Researcher: The target is an SMI1/KNR4 family protein from Cyanophyceae: MKWNWNTPAWETPIGLADGVELFCLPGSIVPEEGWPDTFWRHVSERHLLLGVEAQRVIRLFRELEPGESARCHFPPWGLAFYEWDTLLFAATLCYECNNAYIYTAQGKELRAFDPAGPNAARLRDVLKQHLPL

The starting antibody Fv, numbered sequentially along each chain, is: VH: EVQLVQSGAEVKKPGSSVKVSCKASGGRFRFSSISWVRQAPGQGLEWMGGIIPIIDYTNYAQKFQGRVTITADESTSTAYMELSSLRSEDTAVYYCARKDVLYPDGFDSWGQGTLVTVSS VL: NFMLTQPHSVSESPGKTVTISCTRSSGSIGDRYIYWYQQRPGSAPTTVIYRDDKRASGVPDRFSGSIDSSSNSASLTISGLKTEDEADYYCQSLDFSVRVAVFGGGTKLTVL

A model of the two together, with the target as the first chain:
Amino acid sequence: MKWNWNTPAWETPIGLADGVELFCLPGSIVPEEGWPDTFWRHVSERHLLLGVEAQRVIRLFRELEPGESARCHFPPWGLAFYEWDTLLFAATLCYECNNAYIYTAQGKELRAFDPAGPNAARLRDVLKQHLPL
Amino acid sequence: EVQLVQSGAEVKKPGSSVKVSCKASGGRFRFSSISWVRQAPGQGLEWMGGIIPIIDYTNYAQKFQGRVTITADESTSTAYMELSSLRSEDTAVYYCARKDVLYPDGFDSWGQGTLVTVSS
Amino acid sequence: NFMLTQPHSVSESPGKTVTISCTRSSGSIGDRYIYWYQQRPGSAPTTVIYRDDKRASGVPDRFSGSIDSSSNSASLTISGLKTEDEADYYCQSLDFSVRVAVFGGGTKLTVL
């Protein structure tokens, strides 16, 4: 499936994903610069999901309920979405700040979400299940 | 601008194994998808499998499942392909080929090829 | 699982135009990008066309790629043929259902 960079990553490119890597972040450091080369220096505890488990995370992330972003971003967790051997985008998630930063080849975007929403809660549970935070 | 240099030609007996190396230079090995493609004498290109080092993910063509192992060593920027239980029909030139995981413009670099001859 | 079918050989005179077809056996040719590789005797392949119709760096503009949905095929067209164009040409796509790269059988181009 061919994709269009003119739409938000969580709306169109994520529909192409067939794999998701979950990872930990320090929570006090955001990889603002050097995408993609330096982004991964801050990443630890990596876990690749494929098949049914990946599709569940993809759906939950796509369907994160809308919310109002705080001004902070202290992400303990991140996601990287793959179509086969292509990295579509990465995201850093902050439940305390009600936001995710989205990292693509074209730049960084901010997505606000409701951390109390049912999909947000289920996604948090998946992250806790696979990662040691 | 990524260059791929492969190990030298090998002569092997049926039933043995071969391991071919593919060393990348020019950076960005971590962001490569490395594939192995073979070409029997007078034949076309046949994809065997590939590895994505950044996520340590490997996939193989059905035909080679169980006989091929592809690995990568990020510290040396080197990928390896090992083919076991060799037969005479495995005689071929084996290529490594690279794609960038962010810029999927097809195989943008190819190794020089490694001739593997399987004969008794 | 699909196959990509190419003619085994094509030939044409210098200065003329040749078209090499690449037909997908099942599913739509438009589902995934098509790539074209040139391989001269004794050499590794090199990319000529990527993402259906984009020329790789250094490839002359007399090389072009196209997609025809009605015949479920891709084409490599070489105009103004030169003797240096004599090579094997392969199309390639991705089969995401089994996560493999699929090559066409290859076409030997002879420039008479």
């Amino acid at each position: 499936m061919k994709w269009n960079w003119n739409t938000p990553a969580w709306e169109t490119p994520i529909g192409l994903a067939d794999g998701v890597e979950l990872f930990c972040l320090p929570g006090s450091i955001v990889p603002e610069e050097g995408w993609p080369d330096t982004f991964w220096r801050h990443v630890s505890e990596r876990h690749l999901l494929l098949g049914v488990e990946a599709q569940r995370v993809i759906r939950l992330f796509r369907e994160l309920e809308p919310g109002e972003s705080a001004r902070c971003h202290f992400p303990p967790w991140g996601l990287a979405f793959y179509e086969w051997d292509t990295l579509l985008f990465a995201a850093t998630l902050c439940y305390e700040c009600n936001n995710a930063y989205i990292y693509t080849a074209q730049g960084k975007e901010l997505r606000a979400f409701d951390p109390a929403g049912p999909n947000a809660a289920r996604l948090r549970d998946v992250l806790k299940q696979h990662l040691p935070l | 601008e990524v260059q791929l240099v492969q190990s030298g030609a090998e002569v092997k007996k049926p039933g043995s194994s071969v391991k071919v190396s593919c060393k990348a230079s020019g950076g960005r090995f971590r962001f490569s998808s490395i594939s192995w493609v073979r070409q029997a004498p007078g034949q076309g290109l046949e994809w065997m499998g590939g590895i994505i080092p950044i996520i340590d993910y490997t996939n193989y063509a059905q035909k080679f499942q169980g006989r091929v192992t592809i690995t990568a060593d990020e510290s040396t920027s080197t990928a390896y392909m090992e083919l076991s239980s060799l037969r005479s029909e495995d005689t071929a030139v084996y290529y490594c080929a690279r794609k960038d995981v962010l810029y999927p413009d097809g195989f943008d670099s190819w190794g020089q090829g490694t001739l593997v001859t399987v004969s008794s | 699982n699909f196959m990509l079918t190419q003619p085994h050989s094509v030939s044409e005179s210098p200065g003329k135009t040749v078209t090499i077809s690449c037909t997908r056996s099942s599913g739509s040719i438009g589902d995934r990008y098509i790539y074209w590789y040139q391989q001269r005797p004794g050499s590794a392949p090199t990319t000529v066309i990527y993402r259906d119709d984009k020329r790789a760096s250094g490839v002359p503009d007399r090389f072009s790629g196209s997609i025809d949905s009605s015949s479920n095929s891709a084409s490599l067209t070489i105009s103004g043929l030169k003797t240096e164009d004599e090579a094997d040409y392969y199309c390639q796509s991705l089969d995401f259902s089994v996560r493999v790269a699929v090559f066409g059988g290859g076409t030997k181009l002879t420039v008479l």

Modeller: All structures and changes in binding here come from computation, not measurement.

Researcher: What does heavy Y103T + light F96Y do?

Modeller: Computed binding goes up sharply, and this mutant becomes the parent sequence. Light Y96 keeps phenylalanine's contacts with target E83 and W84 while adding a hydroxyl. Heavy 103 stays peripheral, grazing target W5 and T86 instead of A105. Heavy K99 gains hydrogen bonds to target T86 and the D85 backbone, though heavy S33 loses its bond to D85. Neither replacement can be credited alone.

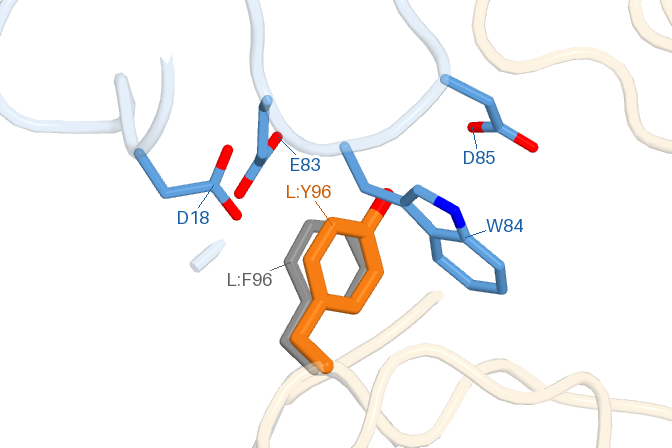
Light F96Y, old side chain gray and new orange, with target D18, E83, W84 and D85 in blue. Each close-up shows one of several predicted models, with close polar atoms joined by dashes; the text goes by what most predictions agree on, which may be fewer bonds.

Researcher: And light Y96K + light A101I?

Modeller: A large predicted loss. Light Y96 rests against target E83 and W84 in the parent sequence, and light A101 skims W84. The mutant cannot be placed reliably, so lost ring packing or crowding by isoleucine are only possibilities.

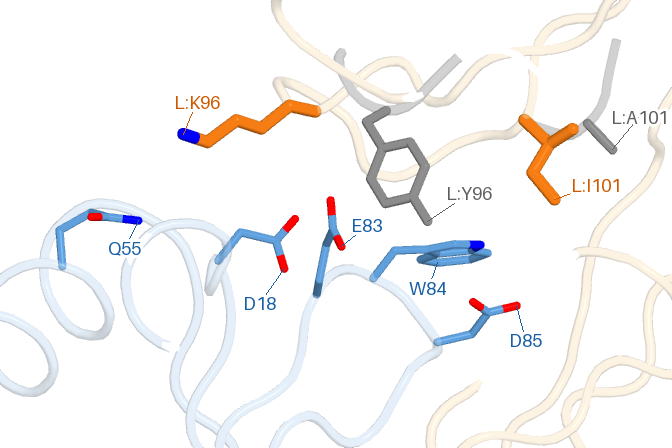
Light Y96K + light A101I with target D18, Q55, E83, W84 and D85.

Researcher: How about heavy Y57K + light D31Y?

Modeller: It ranks far lower. Heavy Y57 covers target L48 and L50, a greasy patch that probably suits lysine poorly, while light D31 forms a backbone hydrogen bond with target M1. The new arrangement is too uncertain to describe.

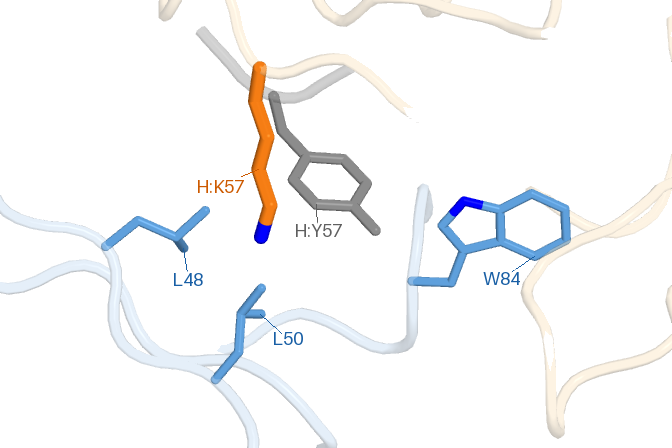
Heavy Y57K laid onto the earlier pose, with target L48, L50 and W84.

Researcher: What about heavy L102A + light Y96K?

Modeller: That is expected to hurt. Alanine gives up the leucine's contacts with target P36 and L87. Light K96 trades ring packing against target E83 and W84 for salt bridges to D18 and E83. The new charge pairs apparently cannot repay the lost nonpolar contact.

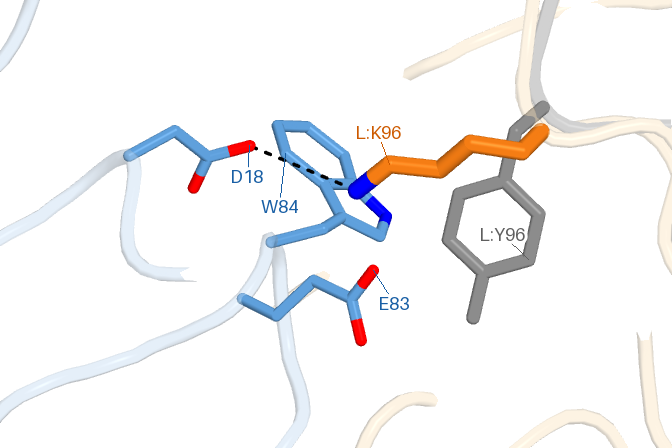
Light Y96K with target D18, E83 and W84, the old binder laid onto the new pose.

Researcher: And light G30S + light R32D?

Modeller: Computed binding goes down steeply. Light S30 gains a backbone hydrogen bond to target K2, and light D32 bonds to the M1 backbone as arginine does, so local contacts don't explain it. Farther away, heavy K99, V101 and P104 lose contacts with the target's D85 backbone, L87 and W5, respectively, which may matter.

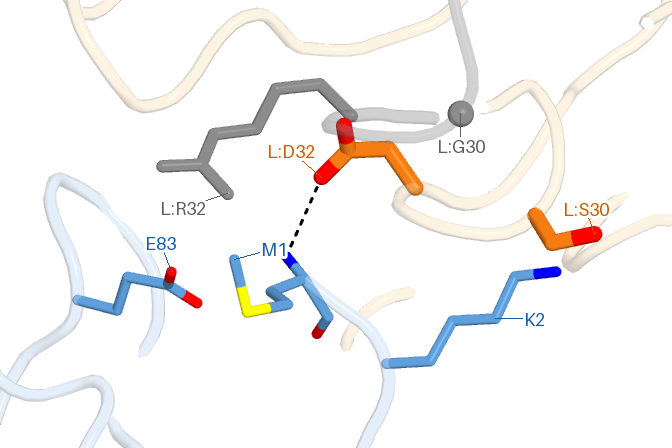
Light G30S + light R32D with target M1, K2 and E83.

Researcher: How does heavy R30K + light V100L fare?

Modeller: It ranks higher and becomes the parent sequence. Both replacements are conservative. Before and after, heavy 30 only brushes target W40 and light 100 only brushes target W84, leaving the gain unexplained.

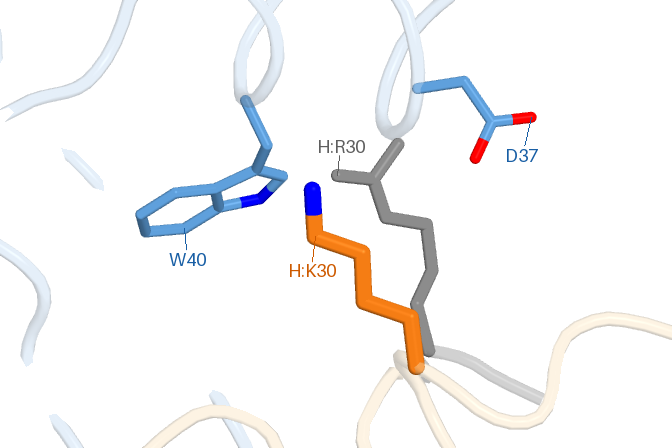
Heavy R30K with target D37 and W40.

Researcher: What about heavy P53I + light R32D?

Modeller: A predicted gain, so both join the parent sequence. Neither residue at heavy 53 holds a target contact. Light 32 gives up the salt bridge it has by now with target E83 and merely grazes M1 and K2, while light G30 gains a backbone hydrogen bond to K2, which may contribute. Light R32D also appears in a losing mutant, so its own effect is unclear.

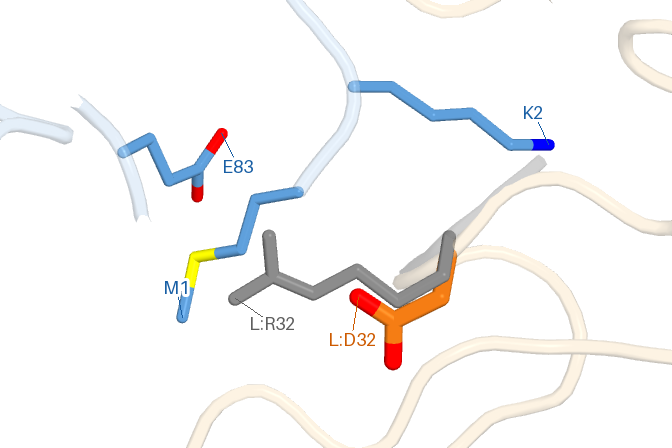
Light R32D with target M1, K2 and E83.

Researcher: And heavy K30D + heavy L102I?

Modeller: The pair is predicted to weaken binding greatly. Aspartate removes a positive charge near target R46 but finds no lasting partner. Isoleucine meets target W35 and P36 instead of P36 and L87, and heavy K99 loses its bond to the target's D85 backbone. Side-chain shape may matter at heavy 102, beyond hydrophobicity.

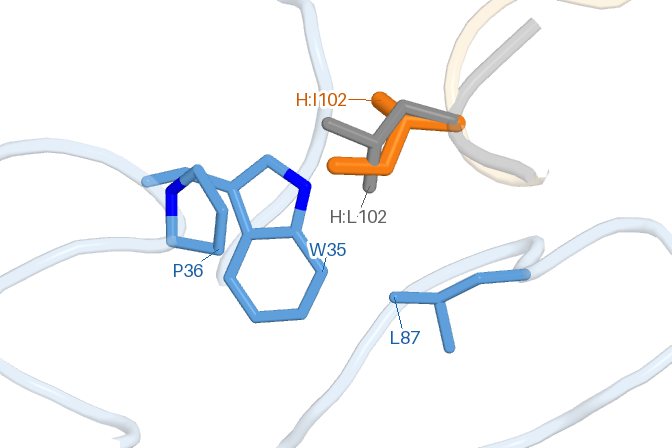
Heavy L102I with target W35, P36 and L87.

Researcher: What does light Y96F + light R99Y do?

Modeller: It ranks much lower. Light Y99 lies against target D18 and W84 but lacks arginine's salt bridge and hydrogen bond to D18. Light F96 keeps target E83 and W84 but loses M1. The missing charge pair is a plausible cause, though not isolated.

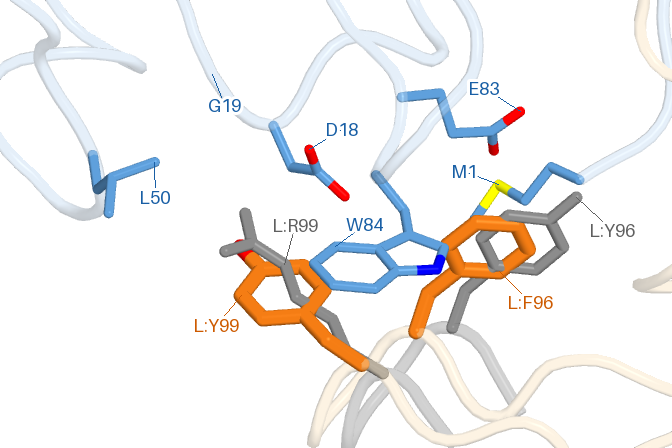
Light Y96F + light R99Y with target M1, D18, G19, L50, E83 and W84.

Researcher: How about heavy R28V + light L100W?

Modeller: The predicted loss is large. Heavy R28 leans on target P36, whereas the shorter valine just skims D37. Despite its bulk, light W100 loses leucine's faint contact with target W84. Either could be responsible.

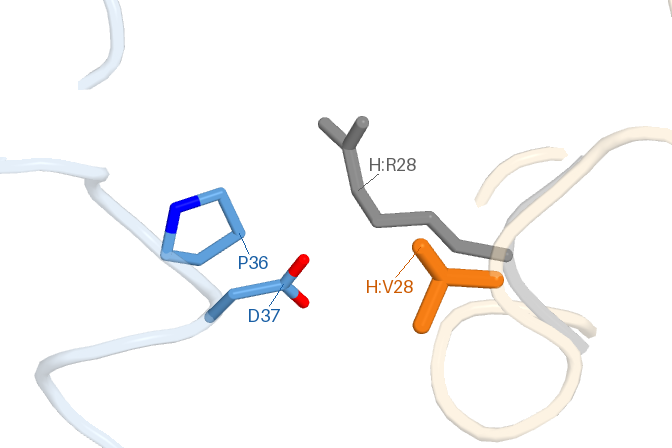
Heavy R28V with target P36 and D37.

Researcher: And heavy T103R + light Y33K?

Modeller: Computed binding goes down. Heavy 103 grazes target T86 either way. Light Y33 lies against target K2, but lysine makes no stable contact, and light G30's bond to K2 also goes. A positive charge probably suits that neighbour less than an aromatic ring does.

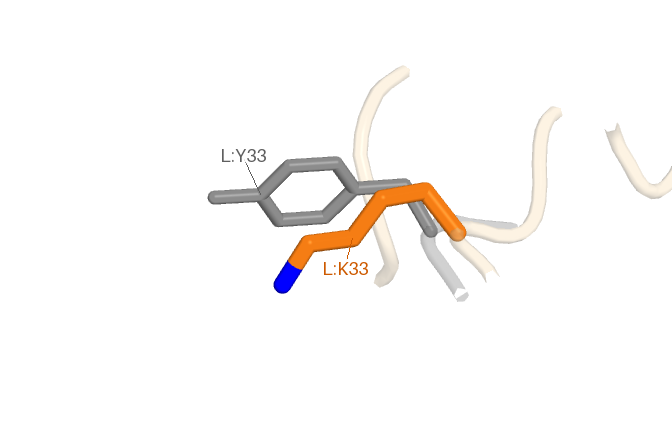
Light Y33K, the old binder laid onto the new pose, with no target residue near enough to draw.

Researcher: What about light D32Y + light Y96L?

Modeller: This mutant ranks lower. Light Y32 settles against target M1, which aspartate only brushes, while light L96 keeps target E83 and W84 but loses M1. Leucine may match tryptophan less well than a flat ring does.

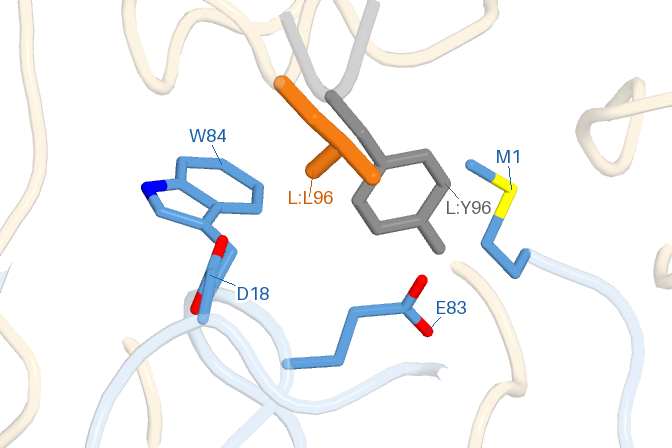
Light Y96L with target M1, D18, E83 and W84.

Researcher: How does heavy V101Y + light D31G fare?

Modeller: It is expected to hurt badly. Heavy V101 sits against target L87, their backbones hydrogen-bonded, and light D31 now only skims target M1 and K2. Tyrosine might crowd that pairing and glycine loosen its loop, but there is no dependable model of the mutant complex.

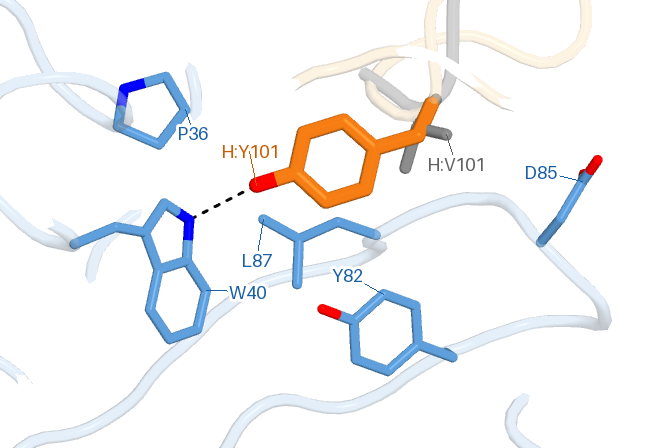
Heavy V101Y with target P36, W40, Y82, D85 and L87.

Researcher: And heavy I54D + light Y96N?

Modeller: Computed binding goes far down. Heavy I54 contacts target W40 and makes a backbone hydrogen bond to R46, while light Y96 spans target M1, E83 and W84. Small polar residues probably cover these surfaces poorly, although their placement is unresolved.

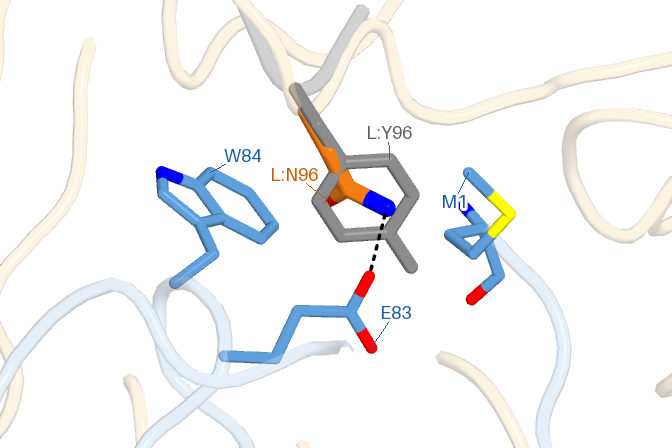
Light Y96N with target M1, E83 and W84.

Researcher: What does heavy I52R + light Y96Q do?

Modeller: It brings a large predicted loss. Heavy I52 nestles against target W84 and D85, and light Y96 also meets W84. Arginine could in principle pair with D85 but may be too bulky, and glutamine removes a ring. The mutant's contacts remain uncertain.

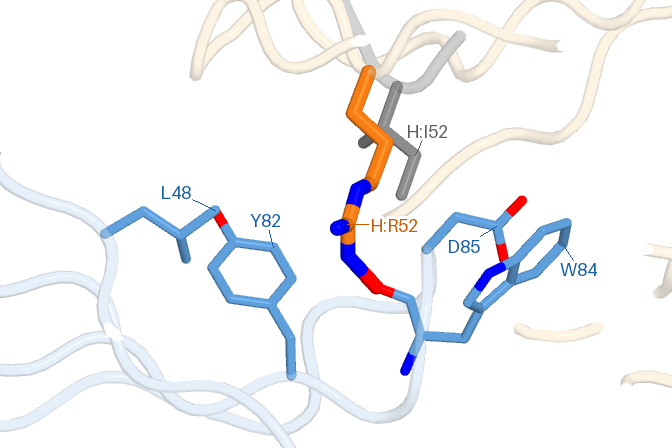
Heavy I52R with target L48, Y82, W84 and D85.

Researcher: How about heavy S33L + light D32L?

Modeller: Together they are predicted to weaken binding severely. Heavy S33 lightly touches target D85, as light D32 does target M1 and K2. Leucine may crowd the charged D85, but without a trustworthy pose that is conjecture.

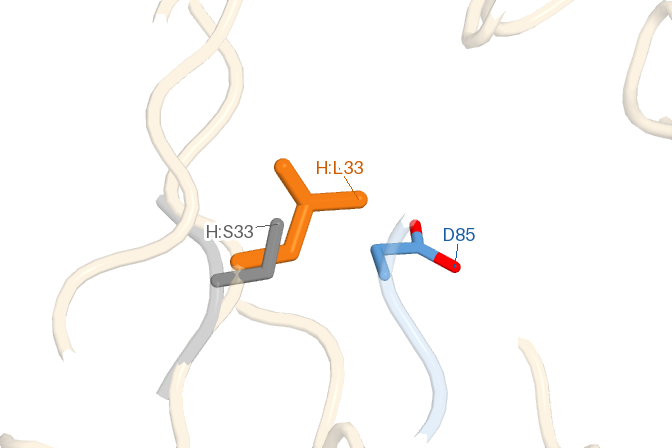
Heavy S33L laid onto the earlier pose, with target D85.

Researcher: Which design ranks highest overall?

Modeller: The one carrying heavy R30K + P53I + Y103T and light R32D + F96Y + V100L. It ranks far higher than the start, with a confidently predicted interface: VH: EVQLVQSGAEVKKPGSSVKVSCKASGGRFKFSSISWVRQAPGQGLEWMGGIIIIIDYTNYAQKFQGRVTITADESTSTAYMELSSLRSEDTAVYYCARKDVLTPDGFDSWGQGTLVTVSS VL: NFMLTQPHSVSESPGKTVTISCTRSSGSIGDDYIYWYQQRPGSAPTTVIYRDDKRASGVPDRFSGSIDSSSNSASLTISGLKTEDEADYYCQSLDYSVRLAVFGGGTKLTVL

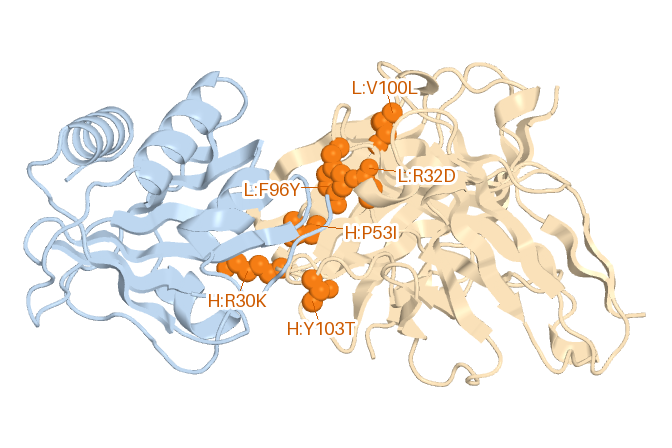
The whole final complex, target pale blue and binder pale orange, with side chains that differ from the start as orange spheres.

Researcher: What does this target want from a binder?

Modeller: The predictions favor nonpolar and aromatic side chains around target W84, supplied by heavy W47 and I52 and light L94 and Y96. Heavy F31, I54, V101 and L102 cover target P36, W40 and L87, while heavy I55 and Y57 cover target L48, L50 and Y82. Charges are favored where they have partners: heavy K99 with target D85, light R99 with target D18, and light D52 with target K2, which also meets the ring of light Y33.

They disfavor charged or small polar residues on those nonpolar patches, extra bulk at heavy 33 or 101, reshaping heavy L102, and losing the ring at light 96. The retained replacements mostly sit at the interface's edge. Since every mutant combines two replacements, each single-position preference remains an inference.